Engineer: Which surface of the target does this nanobody cover? The target is the N-terminal MTTase domain of RimO, the ribosomal protein uS12 methylthiotransferase, from Prochlorococcus marinus.

Target sequence: SKVAFSHVGCEKNLVDTEHMQGLLDKEGYEVDSNINDANVVVVNTCSFIETAREESIRKILEYTNQGKEVIVAGCMAQHFKDELIREIPEIKGLVGTGDYQKIAKVLDRVEQ

Starting nanobody (VHH): EVQLVESGGGLVQAGGSLRLSCVASGITDSNNRQAWYRQPPGNERDWVATIWKDIGVYADSVKGRFTVSRDNAKNTLYLQMNSLEPEDTATYYCWDKPNRIWGQGTLVTVSS

Backbone model:
Amino acid sequence: SKVAFSHVGCEKNLVDTEHMQGLLDKEGYEVDSNINDANVVVVNTCSFIETAREESIRKILEYTNQGKEVIVAGCMAQHFKDELIREIPEIKGLVGTGDYQKIAKVLDRVEQ
Amino acid sequence: EVQLVESGGGLVQAGGSLRLSCVASGITDSNNRQAWYRQPPGNERDWVATIWKDIGVYADSVKGRFTVSRDNAKNTLYLQMNSLEPEDTATYYCWDKPNRIWGQGTLVTVSS
Repeated sequence: SKVAFSHVGCEKNLVDTEHMQGLLDKEGYEVDSNINDANVVVVNTCSFIETAREESIRKILEYTNQGKEVIVAGCMAQHFKDELIREIPEIKGLVGTGDYQKIAKVLDRVEQ
Repeated sequence: EVQLVESGGGLVQAGGSLRLSCVASGITDSNNRQAWYRQPPGNERDWVATIWKDIGVYADSVKGRFTVSRDNAKNTLYLQMNSLEPEDTATYYCWDKPNRIWGQGTLVTVSS
């Protein structure tokens, strides 16, 4: 299956994105997909500063309105979980900070 | 009881601007995801714009011309429509995601 990653802003998030991509590659997922070509998008979010939080929200809303199967990872998944579930129930999975090793398991559930 | 009331529609020449308002009663949560939809004559409702946490996203057909915003003190959702075209003619509706309610609609007619 094709999985695209979208990450917000900081060098820490890029490293976490690369870690998750490596885990998924080991499980046979096609990572490095163009976002336009993938049905599943993992948005690795940041909420350390307001502009990063705003960009994270914009990406989540954009991809869900495009009909993508969105998984939200990172700071927003950790700190805004209840609001995300209530306001964007379309989100297919949430992976908080420190839980990145679970990304393959979450994607297996989405693909079923 | 929650109600949404749209206003600001009318007849406008192509190239003109309008600002629509949607006043909410009974909604006090400023974190609600809210949206504008439109229904052209004889057609289904089409998504126009969504706002959540003051972050707006837009359909491709209106990007750069329309701006969604919210005044939380007045419980009012706005749609600023610039550079209007005849194909923007429609009844415009506001939508509140958590309460799953629509407004009554306001008619916008764009003449050449």

Analyst: It covers two helical stretches and an adjoining loop, where the target's hydrophobic I57, L61, L84 and I88 lie among charged residues such as E54, R58, E83, E87 and E90. The binder meets them with its three CDR loops and framework residue W47. Numbering runs sequentially along each chain, with no antibody scheme. All structures and binding outcomes here are computed, and none is measured.

Engineer: Take each binder variant against the parent sequence, meaning the best design so far. What does I55→W in CDR2 do?

Analyst: It is predicted to weaken binding. The binder's I55 rests against the target's E54, I57 and R58, and with tryptophan there the complex has no reliable pose. The broad ring may be too bulky for this spot on the helix.

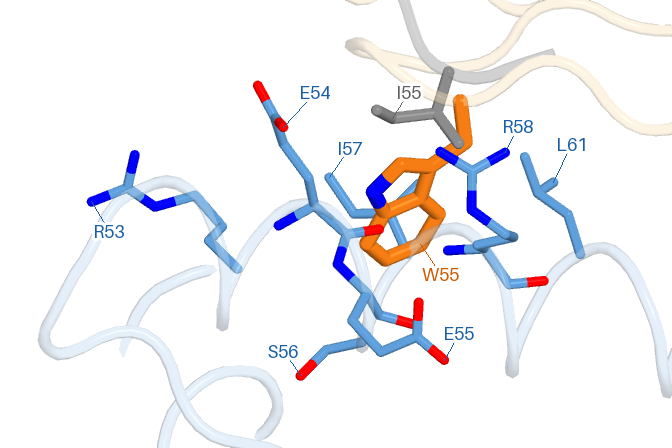
I55→W overlaid on the parent pose near target E54, I57 and R58, with the old side chain gray, the new one orange and target residues blue. Only one of the repeated predictions is pictured each time, with dashes for its possible hydrogen bonds; the text counts only contacts that most of the models share.

Engineer: What about I55→G?

Analyst: This too is predicted to weaken binding, and the placement becomes uncertain. Glycine has no side chain to lay against target E54, I57 and R58, and it probably loosens the loop as well.

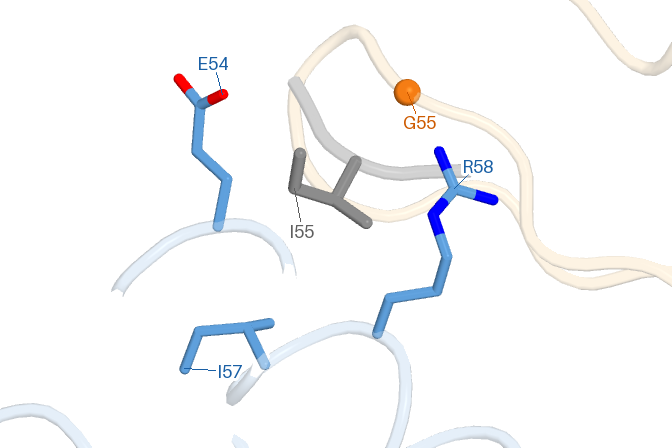
I55→G beside target E54, I57 and R58.

Engineer: How does W52→P, also in CDR2, fare?

Analyst: It is predicted to weaken binding greatly. The binder's W52 spans both helical stretches, touching target I57, L61, E83, L84, E87 and I88. Proline cannot cover that area and restricts the backbone, either of which could explain why no dependable pose emerges.

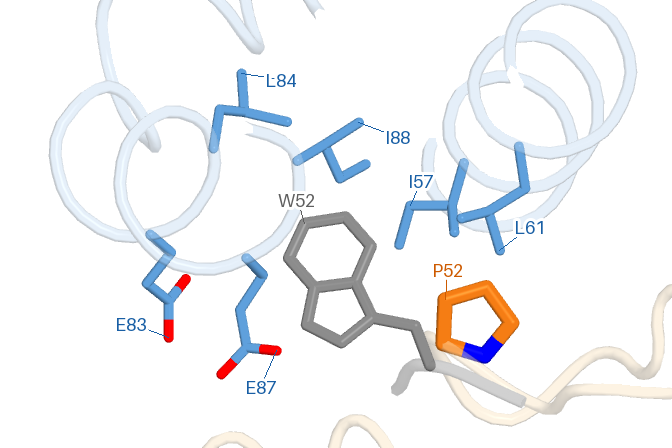
W52→P overlaid on the parent pose among target I57, L61, L84, E87 and I88.

Engineer: And I55→N?

Analyst: Asparagine is predicted to weaken binding, leaving the docking unresolved. It is close to isoleucine in size but polar, so it likely makes a poor partner for target I57 and the carbon stems of E54 and R58.

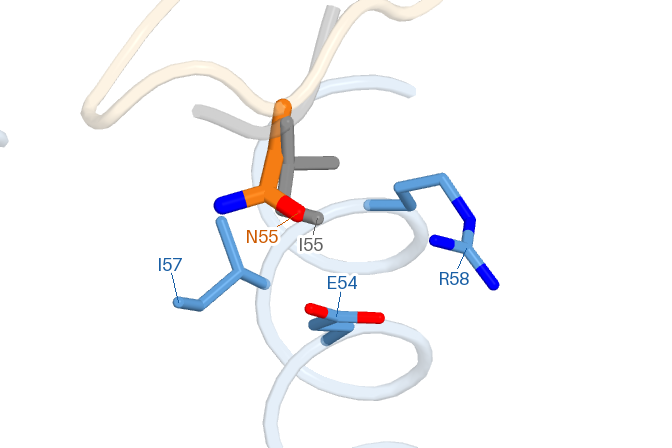
I55→N next to target E54, I57 and R58.

Engineer: What happens with N31→D + V57→W?

Analyst: The pair is predicted to weaken binding sharply. The binder's N31, in CDR1, only grazes target E83 and E87, while its V57, in CDR2, lies against target R58 and L61. The variant has no trustworthy pose. Aspartate might repel the glutamates and tryptophan might crowd the helix, but their effects cannot be separated.

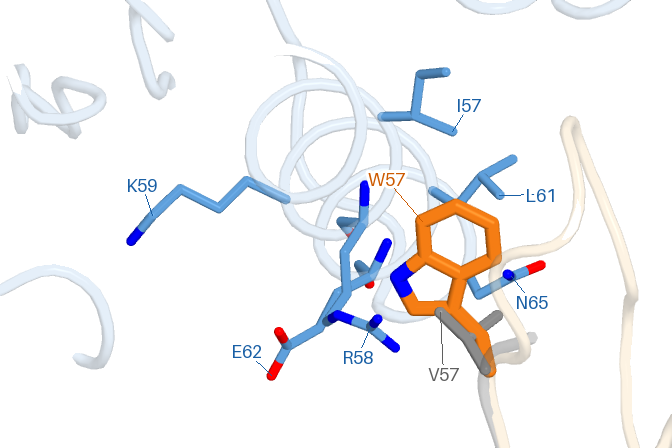
V57→W overlaid on the parent pose near target R58, L61, E62 and N65.

Engineer: What does I55→V give?

Analyst: It is predicted to strengthen binding, and this variant becomes the parent sequence. Valine touches target E54, I57 and R58 just as isoleucine does, so the contacts alone do not explain the gain. Perhaps a branched hydrophobic side chain one carbon smaller fits more comfortably.

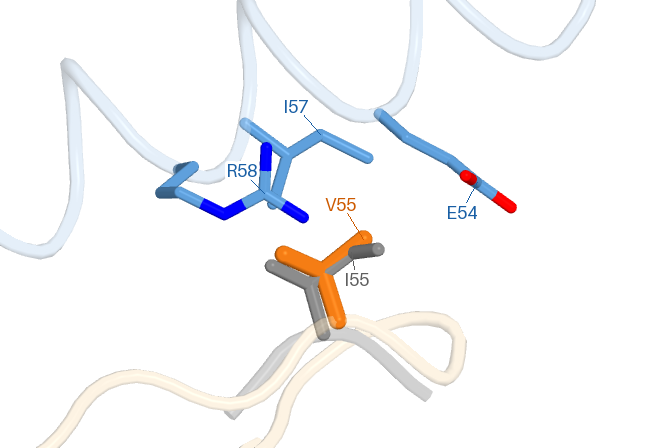
I55→V against target E54, I57 and R58.

Engineer: With valine in place, how about W52→L?

Analyst: That is predicted to weaken binding by a wide margin. In this parent sequence, W52 contacts target I57, E83, L84, E87 and I88, whereas the leucine variant finds no settled position. Being hydrophobic is apparently not enough, and the site seems to need the breadth of the indole ring.

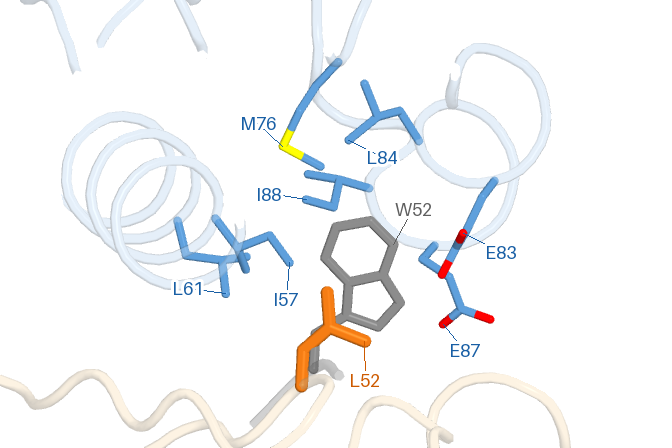
W52→L among target I57, L61, L84, E87 and I88.

Engineer: What is the effect of K53→D in CDR2?

Analyst: It is predicted to weaken binding severely. The binder's K53 leans on target I57 and F80 and forms a salt bridge with E83. Aspartate is shorter and would bring a negative charge toward that glutamate, a plausible reason why the pose becomes unreliable.

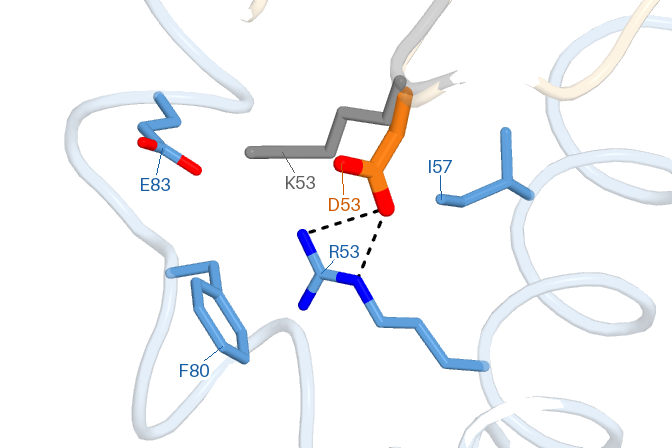
K53→D near target I57, F80 and E83.

Engineer: And W52→N + K97→E?

Analyst: Together they are predicted to weaken binding greatly, with no convincing arrangement of the complex. Asparagine removes the large ring from the target's hydrophobic patch. Glutamate reverses the charge of the binder's K97, a CDR3 residue touching target P89 in an acidic neighborhood. Other substitutions for W52 make it a suspect, but neither change is isolated here.

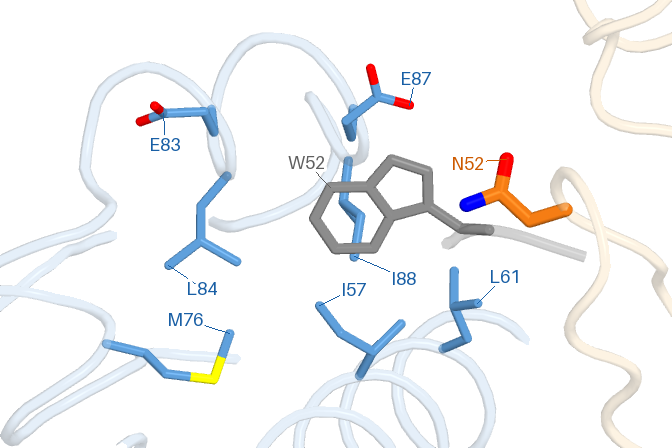
W52→N among target I57, L61, L84, E87 and I88.

Engineer: How does V55→A + K97→S compare?

Analyst: This variant is predicted to weaken binding. The binder's A55 still reaches target E54 and I57 but loses R58, and S97 gives up P89 without finding a stable partner. Like charges also come close: binder D29 to target E87, and binder D54 to target E50 and E54. Lost packing and repulsion may both contribute, and neither substitution can take the blame alone.

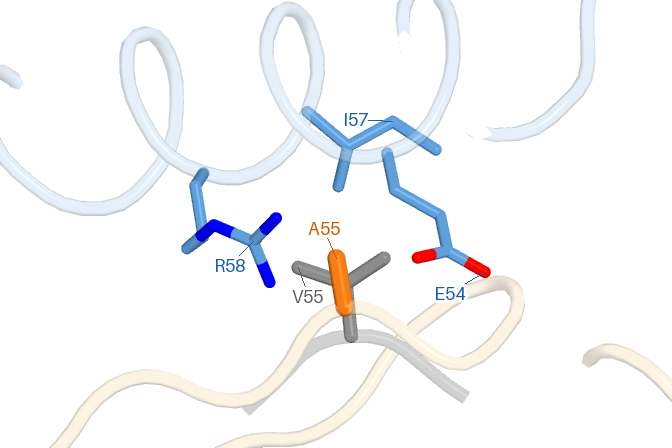
V55→A beside target E54, I57 and R58.

Engineer: What about K53→I?

Analyst: Isoleucine is predicted to weaken binding heavily, and the binder has no well-defined placement. It could in principle offer a hydrophobic surface to target I57 and F80, but it cannot pair with E83. Taken with the aspartate variant, this suggests that lysine's positive charge, its reach or both are needed.

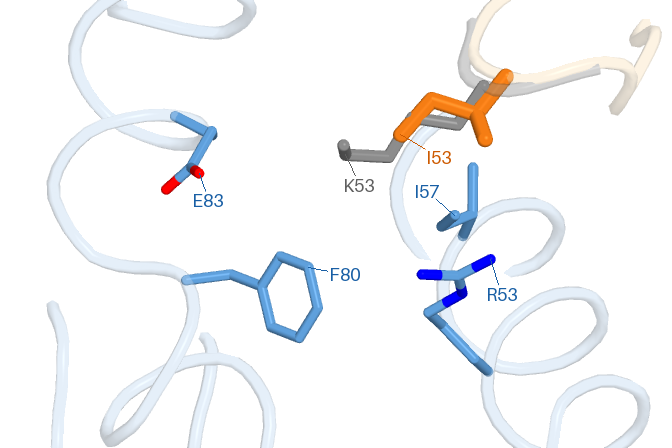
K53→I near target I57, F80 and E83.

Engineer: What does V57→M do?

Analyst: It is predicted to weaken binding steeply. The binder's V57 now sits against target R58, L61 and E62, and with methionine the pose is in doubt. Both side chains are hydrophobic, so the extra length is the likelier problem.

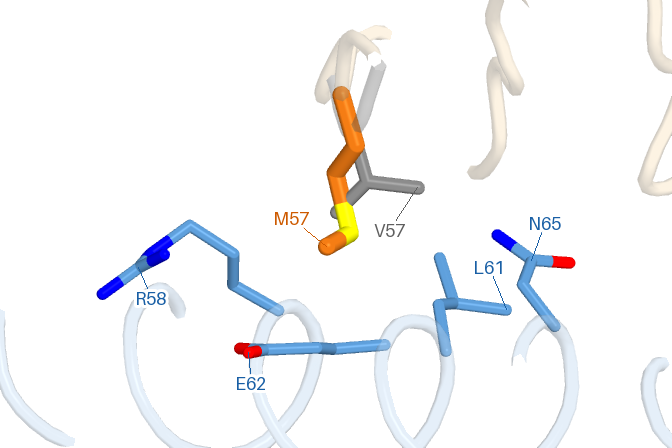
V57→M facing target R58, L61, E62 and N65.

Engineer: And V57→A?

Analyst: Alanine is predicted to strengthen binding, so it joins V55 in the parent sequence. It keeps target L61 and E62 while letting go of R58. New contacts appear around it: the backbone of binder G56 hydrogen-bonds to target R58, binder T50 meets L61, and binder W47 meets E62. The smaller side chain seems to let this face of the nanobody settle closer to the helix.

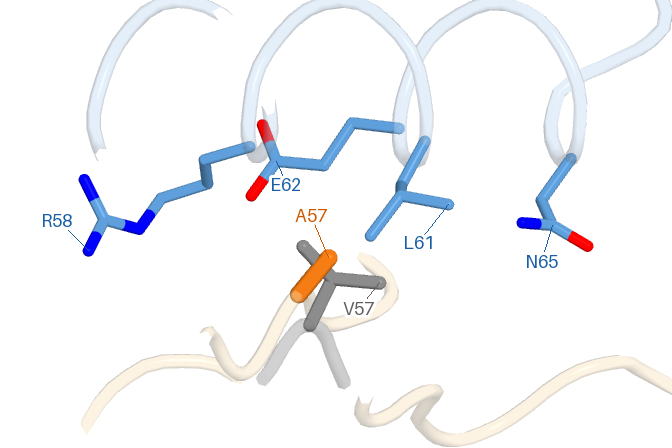
V57→A facing target R58, L61, E62 and N65.

Engineer: Moving to CDR3, what about K97→W?

Analyst: It is predicted to leave binding about the same, and lysine stays. Tryptophan retains the contact with target P89, adds one with E87 and hydrogen-bonds to the backbone of R86. Those additions bring no clear benefit, possibly because they only make up for losing a positive charge near an acidic surface.

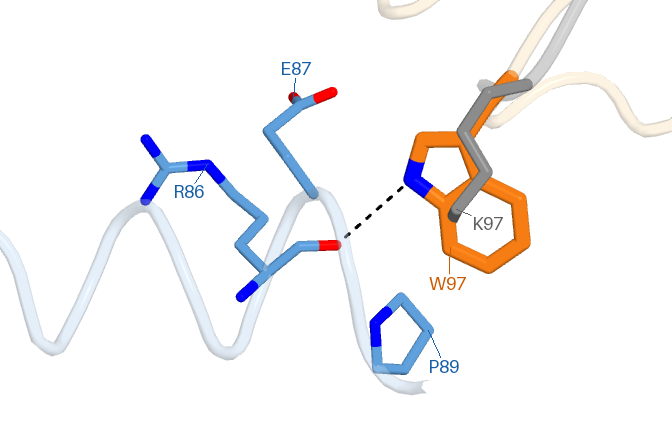
K97→W alongside target R86, E87 and P89.

Engineer: How does R33→K in CDR1 turn out?

Analyst: Predicted binding is essentially unchanged, so the parent sequence keeps arginine. At this stage the binder's R33 forms a salt bridge with target E90. Lysine preserves it and adds backbone hydrogen bonding with target E87. The two positive side chains appear to do much the same job.

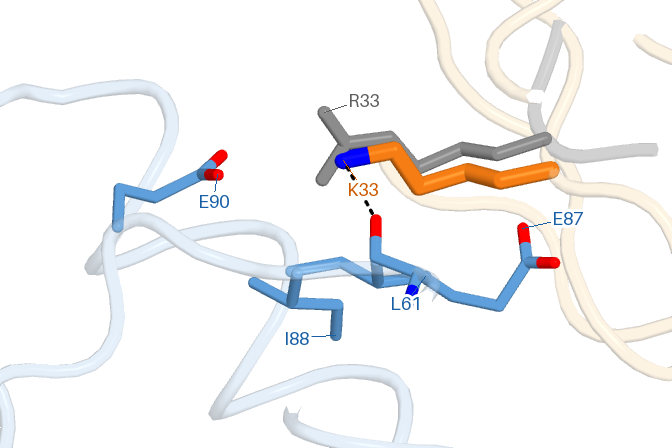
R33→K near target L61, E87, I88 and E90.

Engineer: What happens with T50→W in CDR2?

Analyst: The substitution is predicted to weaken binding drastically. The binder's T50 lies against target L61, and no credible pose remains with tryptophan in its place. A compact threonine probably fits a gap that cannot hold a double ring.

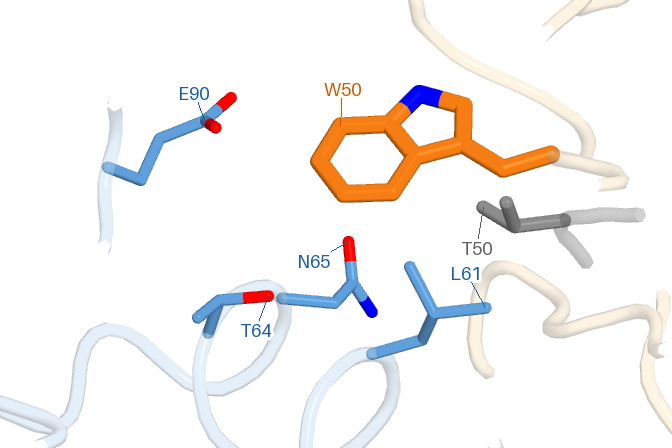
T50→W near target L61, T64, N65 and E90.

Engineer: And A57→K?

Analyst: Lysine is predicted to weaken binding greatly. The binder's A57 touches target L61 and E62, and although lysine might in principle pair with that glutamate, the variant does not dock consistently. As with methionine, a long side chain seems to lack room, and the positive charge of target R58 may add to the difficulty.

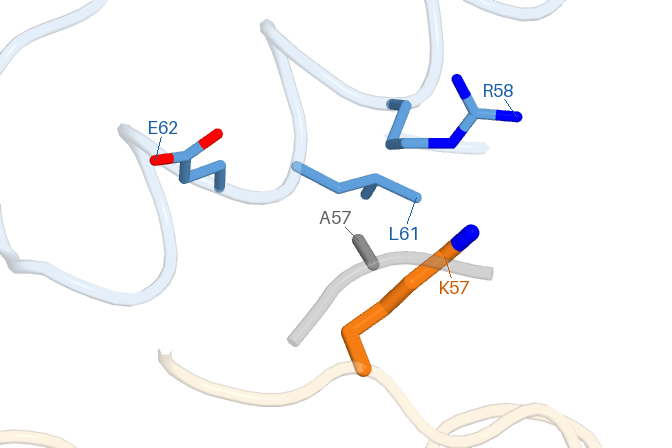
A57→K facing target R58, L61 and E62.

Engineer: What does R33→Y + P98→Q do?

Analyst: The combination is predicted to strengthen binding, and both substitutions enter the parent sequence. The binder's Y33 gives up the salt bridge with target E90, instead nestling against L61 and I88 and hydrogen-bonding to N65. That suits tyrosine, with its hydrophobic ring and polar tip. Binder K97 takes over the pairing with E90, and binder W52 gains contact with target L61 and a hydrogen bond to E87. In exchange, W52 loses target E83, while binder W47 and A57 lose target E62.

At binder position 98, in CDR3, neither the parent's proline nor the new glutamine holds a lasting contact. Tyrosine is the more visible contributor, but glutamine could act through the shape of the loop, so the credit stays with the pair.

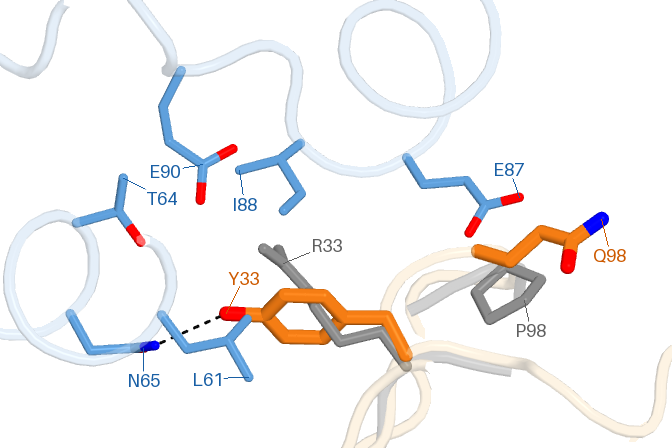
R33→Y + P98→Q, with target L61, N65, E87, I88 and E90 drawn.

Engineer: How about T50→D?

Analyst: It is predicted to weaken binding profoundly, and the pose can no longer be trusted. Threonine's contact is with the hydrophobic target L61, and placing a carboxylate there would likely cost it water without supplying a partner. With the tryptophan variant, this points to a position that prefers something compact and uncharged.

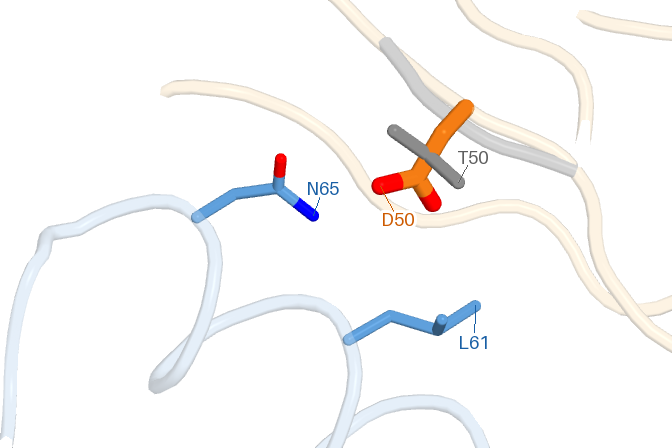
T50→D overlaid on the parent pose near target L61 and N65.

Engineer: Which design comes out best overall?

Analyst: The one carrying R33→Y + I55→V + V57→A + P98→Q. Together these are predicted to strengthen binding greatly over the starting nanobody, and the modelled interface is confident.

Final sequence: EVQLVESGGGLVQAGGSLRLSCVASGITDSNNYQAWYRQPPGNERDWVATIWKDVGAYADSVKGRFTVSRDNAKNTLYLQMNSLEPEDTATYYCWDKQNRIWGQGTLVTVSS

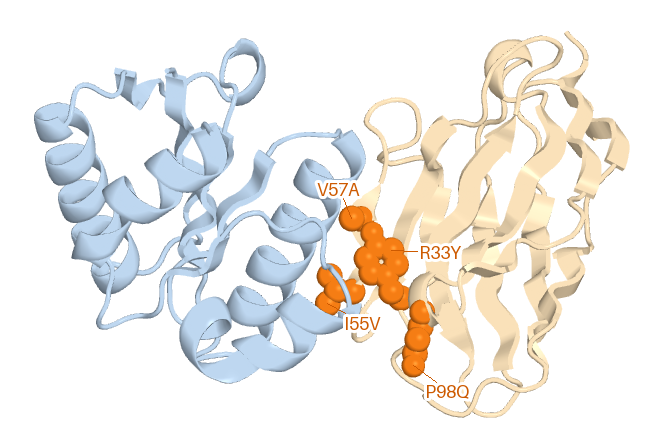
The whole final complex, with the target pale blue, the binder pale orange and the side chains that differ from the start as orange spheres.

Engineer: So what does this target want from a binder?

Analyst: The predictions favor aromatic cover for its hydrophobic patch. Binder W52 lies across target I57, L61, L84 and I88 and hydrogen-bonds to E87, and every tested variant lacking it fares far worse. Binder Y33, introduced together with Q98, shares L61 and I88 and bonds to N65, which binder W47 also touches.

Along the helix bearing target E54, R58 and L61, they favor small side chains: a branched hydrophobic valine at binder position 55, alanine at 57 and threonine at 50. That close fit appears to let the backbone of binder G56 reach target R58.

At the acidic rim, they favor a positive charge at binder position 53, opposite target E83. Binder K97 pairs with target E90, and framework K63 with target E62, though position 97 tolerates tryptophan in an earlier parent sequence and 63 is untested.

The predictions argue against shrinking W52, against bulky or long side chains at binder positions 50 and 57, against tryptophan, glycine or asparagine at 55, and against aspartate at 50 or 53. Extra contacts alone do not ensure stronger predicted binding, and a side chain's size seems to matter here as much as its chemistry.